Client: The target is a lipocalin-like domain-containing protein from Flavobacteriaceae: MKKLLLLLTISLTMSCNDSKYAEAIVGEWECVSWIDTASSKEKCNNNAYFSFKKDMTYTSKVGAQETNGIYKIVDGVLYSTPKDKLEIAVEINTLNADTLSFTMSRSGNEEILTLIKKK

The starting nanobody is: EVQLVESGGGLVQAGGSLRLSCAASGSVSSIIIMGWYRQAPGKQRVVVASITSDGDAAYSNSVKGRFTISRDNAKNTVYLQMNSLKPEDTAVYYCWLILRKYTRYWGQGTQVTVSS

Predicted starting complex, target first:
């Protein structure tokens, strides 16, 4: 029972990594790999991009579907809230100056998206 | 220009192992991601695995737990260790990479044949 208190304090102290991720994610990103792990299909076919702004807003385009909303990063998880929709959480696998990769769950299937920052 | 050369394919019995290698040469600069696709006879080319320059690996579910991708950044080489091979893994395996400038390159492919 006493171990639960330790877990809570660890959660609260991980904000420094979130600050680095919040700075690095700002910019525009193009899809270079999008794996549906169940079917092995590459879905990065016809342009998918994401634009994250300093004001915590984002836009994305996947095929013909455009989305905008707000985002935050907490404990290595990217939370995005599309306008008029529920919050979506995705785990960040890699985020550095030129590469963003994250794992999404869609209908029970894992999808892994890798993007490169635009020049 | 970048050239990719795959090696390590061949014929193996089910349950066996193979290790594929793919070396990049030429005007190689900053390689963002390297990976492997495969194409079985009469089927579409599908993703097997990929790995970022930071070493973060991704796998299709059909190979997860059996295949391991790795890379040697100093040699610009990607490897695919294939264990517990099944007849369904029979395919031509292609390596690929993406440079920072969005240029994608593919190798010529190496045949892997798994007999029952």
């Amino acid at each position: 029972m006493k171990k639960l208190l330790l877990l809570l304090t660890i959660s609260l102290t991980m904000s420094c990594n979130d600050s680095k991720y919040a700075e690095a994610i700002v910019g525009e990103w193009e899809c270079v790999s999008w794996i549906d792990t169940a079917s092995s299909k590459e879905k990065c076919n016809n342009n998918a991009y994401f634009s994250f702004k300093k004001d915590m807003t984002y836009t994305s385009k996947v095929g013909a579907q455009e989305t905008n909303g707000i985002y935050k990063i907490v404990d290595g998880v990217l939370y995005s809230t599309p306008k008029d929709k529920l919050e979506i959480a995705v785990e960040i696998n890699t985020l550095n100056a030129d590469t963003l990769s994250f794992t999404m769950s869609r209908s029970g299937n894992e999808e892994i998206l890798t993007l490169i920052k635009k020049k | 220009e970048v050239q990719l050369v795959e090696s390590g394919g061949g014929l193996v019995q089910a349950g066996g192992s193979l290790r594929l290698s793919c070396a990049a040469s030429g005007s190689v600069s900053s390689i963002i991601i390297m990976g492997w696709y495969r194409q079985a006879p009469g089927k579409q080319r599908v993703v097997v695995a990929s790995i970022t320059s930071d070493g973060d690996a991704a796998y299709s579910n059909s190979v997860k737990g059996r295949f391991t991708i790795s890379r040697d950044n100093a040699k610009n080489t990607v490897y695919l260790q294939m264990n517990s091979l099944k007849p369904e893994d029979t395919a031509v395996y292609y390596c690929w990479l993406i440079l920072r400038k969005y240029t994608r390159y593919w190798g010529q492919g190496t045949q892997v044949t798994v007999s029952s």

Consultant: All structures and outcomes here are computed predictions, with no experimental testing behind them.

Client: Numbering sequentially along each chain, what does replacing binder Asp56 with Val in CDR2 do?

Consultant: Asp56 to Val is predicted to strengthen binding, and this variant becomes the parent sequence, the basis for further comparison. Asp rests against target Asn93, whereas Val only grazes Asn93 and Thr94, and binder Asp54 loses its hydrogen bond to target Asn96. These contacts do not explain the gain.

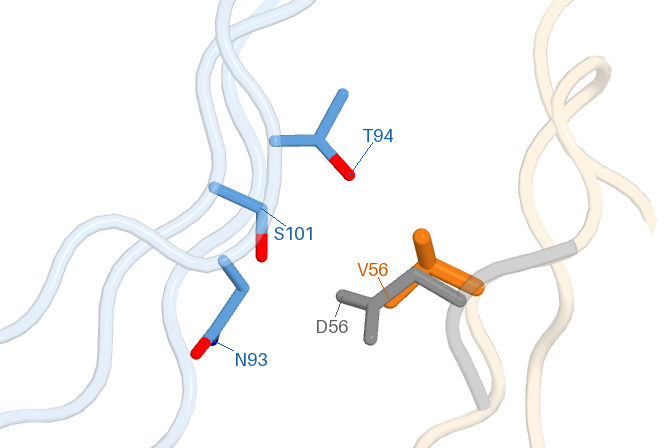
Asp56 to Val near target Asn93, Thr94 and Ser101, with the old side chain gray, the new orange and target residues blue. Here and below, any dashes link polar atoms that lie close in one sampled model; some don't hold up in repeat predictions, and the text doesn't count them.

Client: And Asp54 to Asn, also in CDR2?

Consultant: That is predicted to weaken binding, so Asp stays. It lightly touches target Thr94 and Asn96, while the Asn variant cannot be placed reliably. Their shapes are similar, suggesting the negative charge matters.

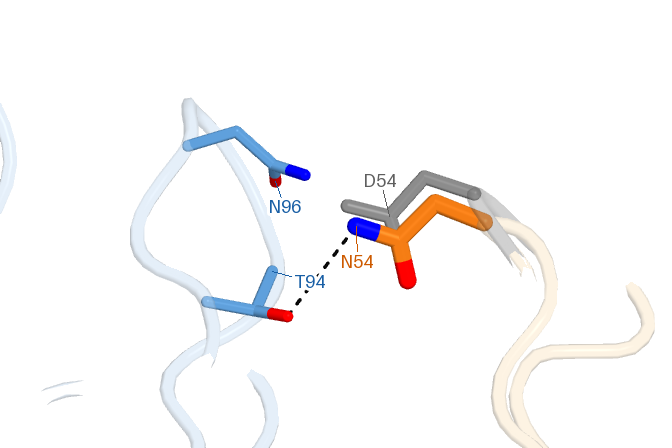
Asp54 to Asn beside target Thr94 and Asn96.

Client: What about Ala58 to Trp in CDR2?

Consultant: The complex is predicted to be greatly destabilized, and Ala remains. Its methyl group sits against target Ile112. Trp yields no dependable binding geometry, perhaps because its rings lack room.

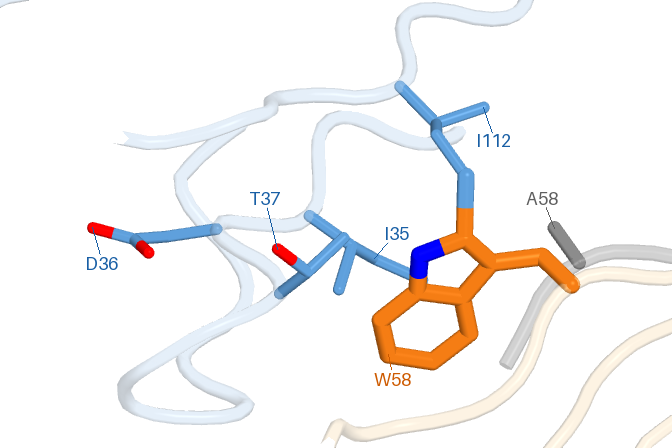
Ala58 to Trp among target Ile35, Asp36, Thr37 and Ile112.

Client: Ala58 to Pro, together with Leu99 to Arg in CDR3?

Consultant: This pair is predicted to weaken binding and is dropped. Pro keeps target Ile112 and adds Ile35, and binder Asn61 gains a hydrogen bond to the backbone of target Thr37. Arg loses Leu's faint contact with target Ile116. Proline's rigidity or the new charge could be responsible.

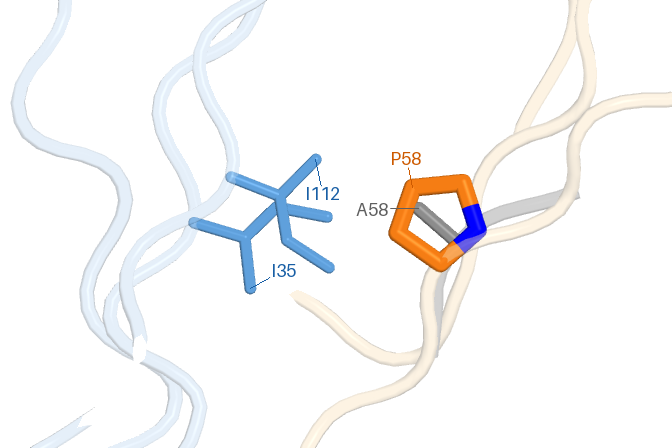
Ala58 to Pro with target Ile35 and Ile112.

Client: How about Ala58 to Phe with Arg100 to Leu in CDR3?

Consultant: Predicted binding weakens sharply, so the parent sequence stands. No reliable complex emerges. Phe may crowd target Ile112, and Leu cannot form Arg's salt bridge to target Asp98, but their effects are not separated.

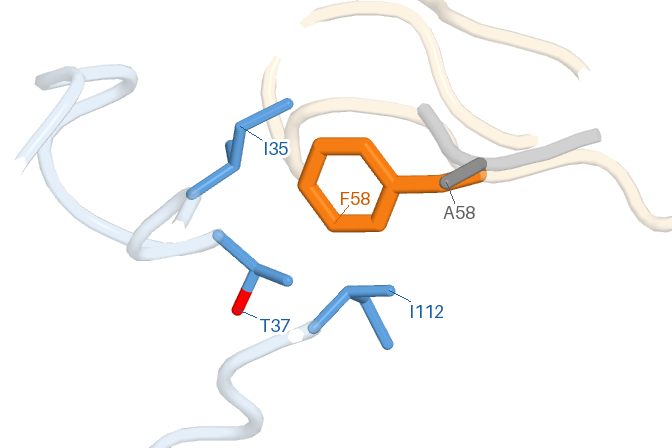
Ala58 to Phe near target Ile35, Thr37 and Ile112.

Client: Ile33 to Pro in CDR1, plus Ser50 to His in CDR2?

Consultant: Predicted binding is essentially unchanged, and neither is kept. Ser only brushes target Ser33 and Ile35; His packs against both and hydrogen-bonds to target Ser33 and Thr114. Binder Thr52 also meets target Thr99. Pro, however, trades Ile's packing against target Thr114 for glancing contacts with Val32 and Ile116, so gains and losses may cancel.

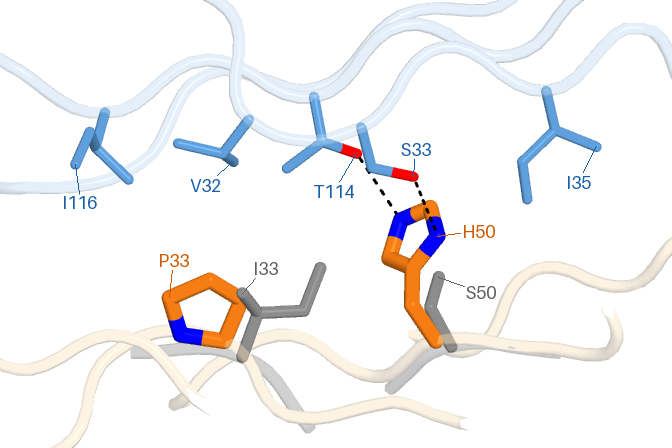
Ser50 to His and Ile33 to Pro with target Val32, Ser33, Ile35, Thr114 and Ile116.

Client: What happens with Arg104 to Asn in CDR3?

Consultant: It is predicted to destabilize the complex severely and is discarded. Arg hydrogen-bonds to the backbone of target Val32, whereas the Asn variant has no well-defined placement. Lost length or charge might matter.

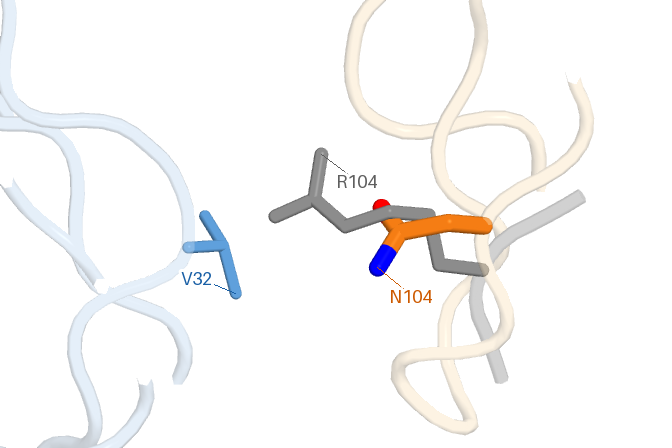
Arg104 to Asn beside target Val32.

Client: Asp54 to Ser combined with Ala58 to Gln?

Consultant: Much weaker binding is predicted, so neither carries forward. Asp's light contacts with target Thr94 and Asn96, and Ala's with Ile112, give way to an uncertain arrangement. Lost charge and added bulk are both plausible causes.

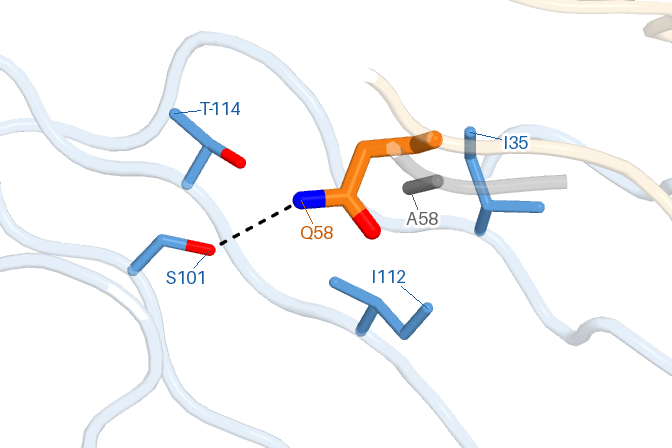
Ala58 to Gln among target Ile35, Ser101, Ile112 and Thr114.

Client: And Tyr102 to Trp with Arg104 to Tyr, both in CDR3?

Consultant: Together they are predicted to destabilize the complex greatly, and both are rejected. In the parent sequence, Tyr102 lies against target Ile116 and hydrogen-bonds to the target backbone at Lys117 and Lys118, as Arg104 does at Val32. The variant's geometry is too uncertain to say which contacts survive.

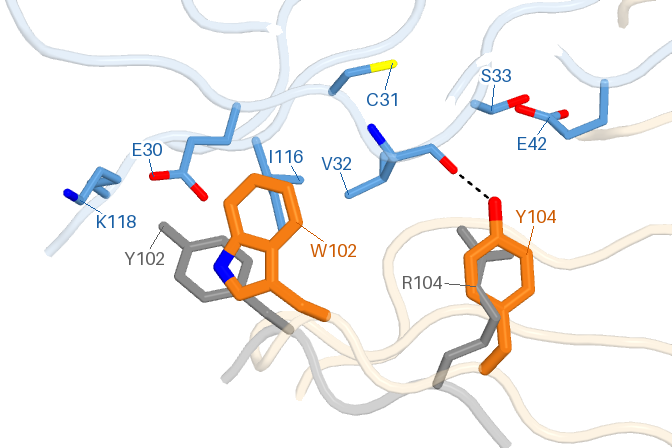
Tyr102 to Trp and Arg104 to Tyr near target Glu30, Val32, Glu42, Ile116 and Lys118.

Client: Arg104 to Gly alone?

Consultant: This is predicted to weaken binding greatly, so Arg stays. Gly removes the side chain that reaches target Val32 and may loosen the loop; no trustworthy arrangement results.

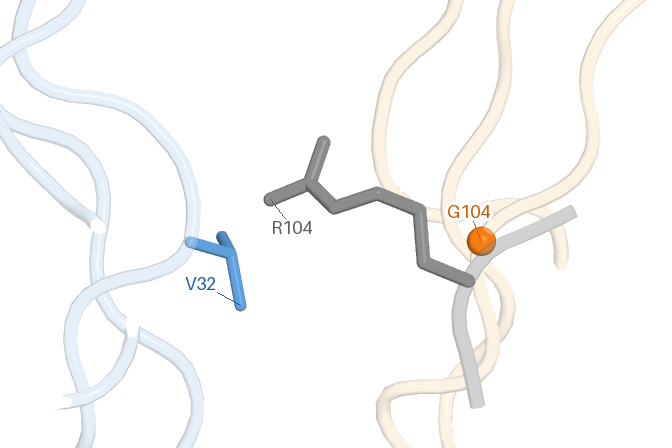
Arg104 to Gly next to target Val32.

Client: What of Arg104 to Leu?

Consultant: Strong destabilization is predicted again, and Leu is set aside. It cannot donate Arg's hydrogen bond to target Val32, and the variant's placement is unresolved. Hydrophobic bulk seems a poor substitute for a long, positive side chain.

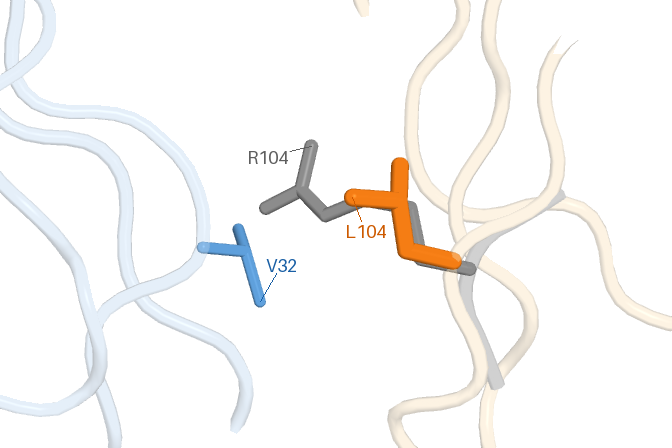
Arg104 to Leu near target Val32, with the variant overlaid on the earlier design's pose.

Client: Lys101 to Gln in CDR3?

Consultant: The complex is predicted to be about as stable, and Lys is retained. It only skims target Lys119, while Gln makes no lasting contact. Binder Tyr102 loses its hydrogen bond to the backbone of target Lys117, apparently at little cost.

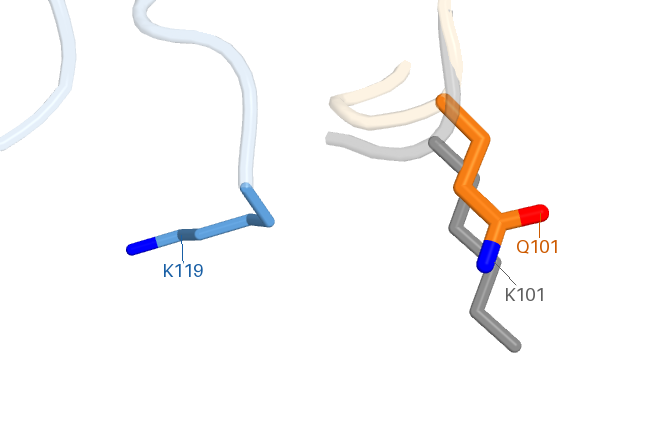
Lys101 to Gln beside target Lys119.

Client: How does Tyr102 to Lys fare?

Consultant: It is predicted to stabilize the complex and joins the parent sequence. Lys gives up Tyr's hydrogen bonds to the target backbone but still lies against Ile116 and forms a salt bridge with target Glu30. Elsewhere, binder Lys64 pairs with target Glu110, and binder Asp54 settles against target Thr94. Charge complementarity probably contributes.

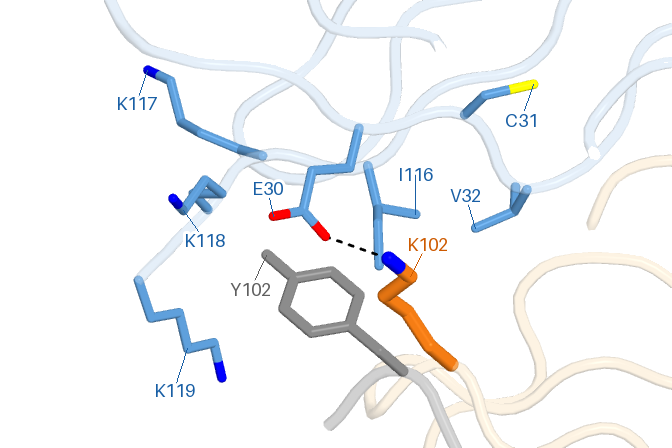
Tyr102 to Lys with target Glu30, Ile116, Lys117 and Lys118.

Client: Asp54 to Glu along with Arg104 to Lys?

Consultant: Stronger binding is predicted, and both are adopted. Glu exchanges Asp's hydrogen bond to target Thr94 for packing across Thr94 and Thr99. Lys loses the bond to target Val32 and finds no steady partner, so charge may matter more there than that bond.

Binder Arg100 switches from a salt bridge with target Asp98 to a hydrogen bond with its backbone, while binder Val47 and Ser60 lose packing against target Glu42 and Ser40, respectively. Neither replacement can be credited alone.

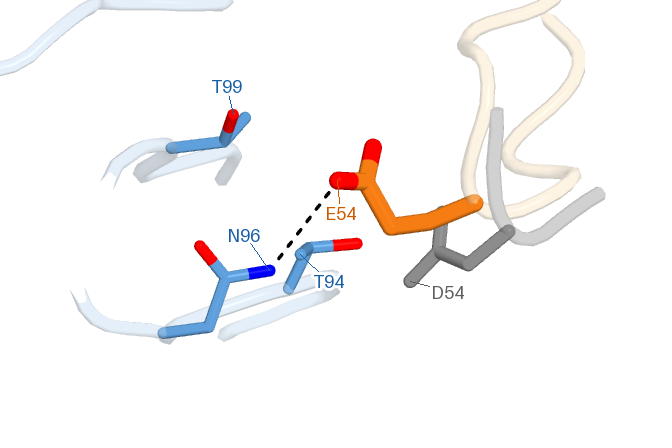
Asp54 to Glu near target Thr94, Asn96 and Thr99.

Client: What about Val56 to Leu?

Consultant: Leu is predicted to weaken binding, so Val remains. Both contact target Asn93, but binder Glu54 loses its packing against target Thr94 and Thr99, and binder Ser60 swaps its hydrogen bond to target Ser40 for packing. The longer side chain may displace its neighbors.

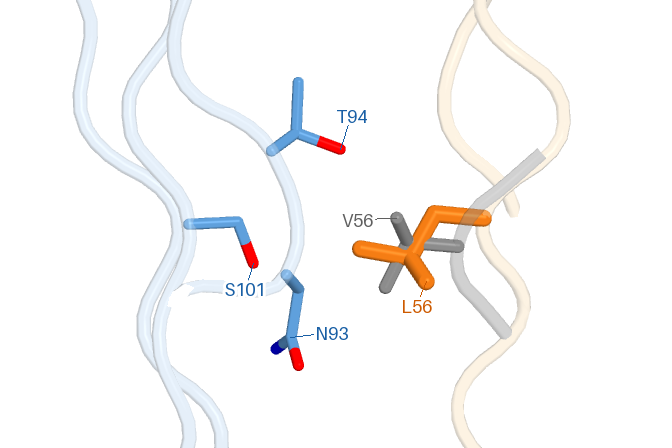
Val56 to Leu beside target Asn93, Thr94 and Ser101.

Client: Ser50 to Ala with Arg100 to Glu?

Consultant: The pair is predicted to destabilize the complex markedly and is not kept. Ser merely brushes target Ile35, but Arg packs against target Asp98 and Ile116 and hydrogen-bonds to Thr99 and the Asp98 backbone. The variant has no convincing fit, possibly because Asp98 repels Glu, though Ala could contribute.

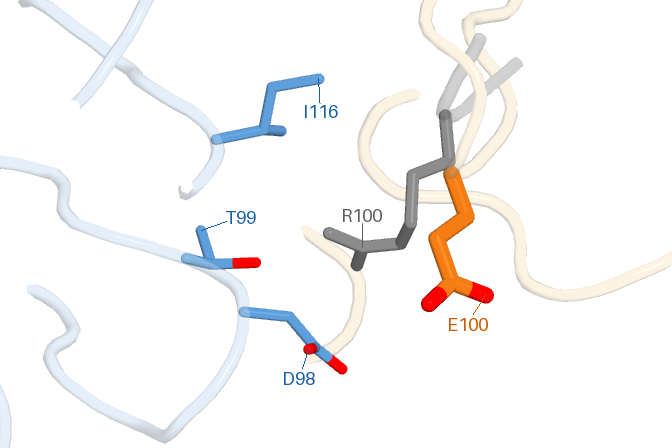
Arg100 to Glu among target Asp98, Thr99 and Ile116.

Client: Binder Ile32 to Val in CDR1, with Ala57 to Thr in CDR2?

Consultant: These are predicted to strengthen binding, and both enter the parent sequence. Val contacts target Ile116 as Ile does, neither Ala nor Thr steadily engages the target, and binder Ile33 loses its packing against target Thr114. The contacts leave this improvement unexplained.

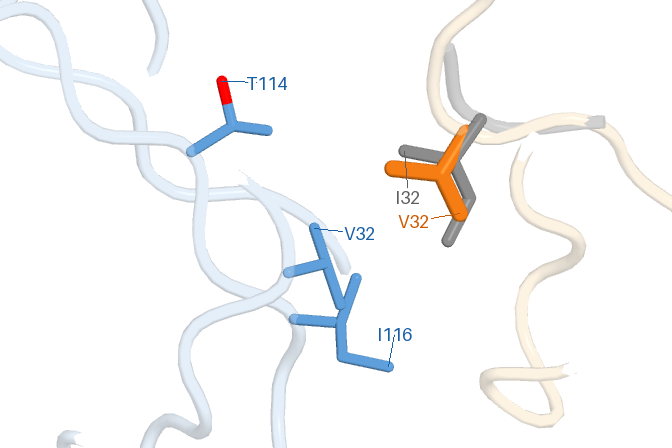
Binder Ile32 to Val near target Val32, Thr114 and Ile116.

Client: And Glu54 to Asp with Arg100 to Leu?

Consultant: Binding is predicted to weaken, leaving the parent sequence unchanged. Asp hydrogen-bonds to target Thr94 but loses Glu's packing against Thr99. Leu preserves packing against target Asp98 and Ile116 without Arg's hydrogen bonds. Either loss could matter, despite a new contact between binder Tyr37 and target Glu42.

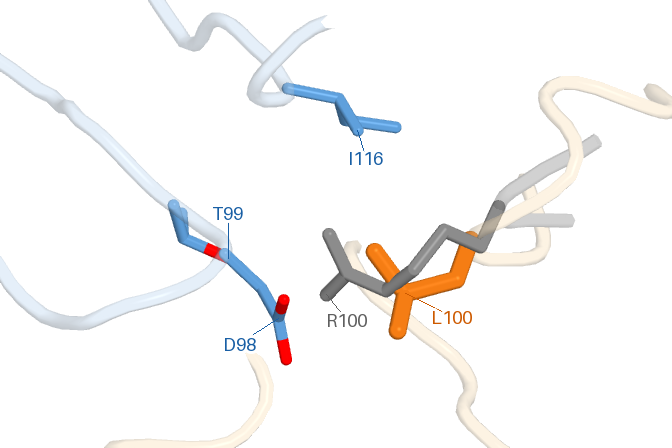
Arg100 to Leu with target Asp98, Thr99 and Ile116.

Client: Which design is best overall?

Consultant: The one combining Ile32 to Val, Asp54 to Glu, Asp56 to Val, Ala57 to Thr, Tyr102 to Lys and Arg104 to Lys. It is predicted to bind far more strongly than the starting nanobody, with a confidently modelled interface.

Its sequence is: EVQLVESGGGLVQAGGSLRLSCAASGSVSSIVIMGWYRQAPGKQRVVVASITSEGVTAYSNSVKGRFTISRDNAKNTVYLQMNSLKPEDTAVYYCWLILRKKTKYWGQGTQVTVSS

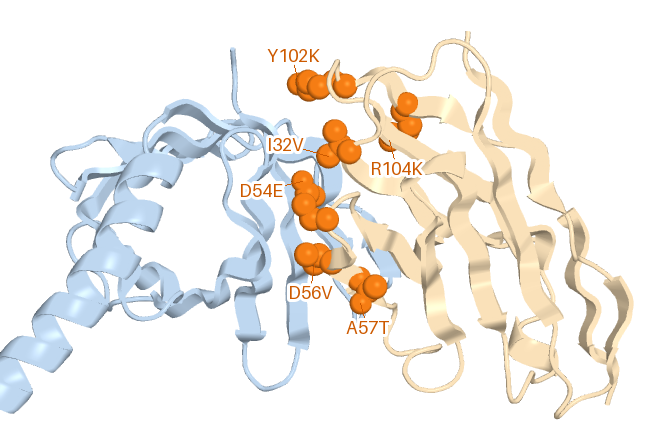
The final complex, with the target pale blue, the binder pale orange and side chains that differ from the start as orange spheres.

Client: What does this target want from a binder?

Consultant: In CDR3, the predictions favor long, positive side chains: Lys102 pairing with target Glu30, Arg100 hydrogen-bonding to target Asp98 and Thr99, and Lys or Arg at 104. Binder Val32 and Ile98 add hydrophobic contacts with target Ile116 and Val32, respectively. In CDR2, they favor an acidic residue at 54 near target Thr94, compact Val56 against target Asn93, and small Ala58 against target Ile112.

The framework also carries the interface, although no variant alters it. Binder Val46, Val47 and Ser60 gather around target Ser40, binder Asn61 hydrogen-bonds to target Thr37, and binder Lys64 pairs with target Glu110.

The predictions disfavor bulk at binder position 58, Leu at 56, and neutral residues at 54 or 104. Replacing Arg100 also looks unfavorable, though that evidence comes only from paired replacements.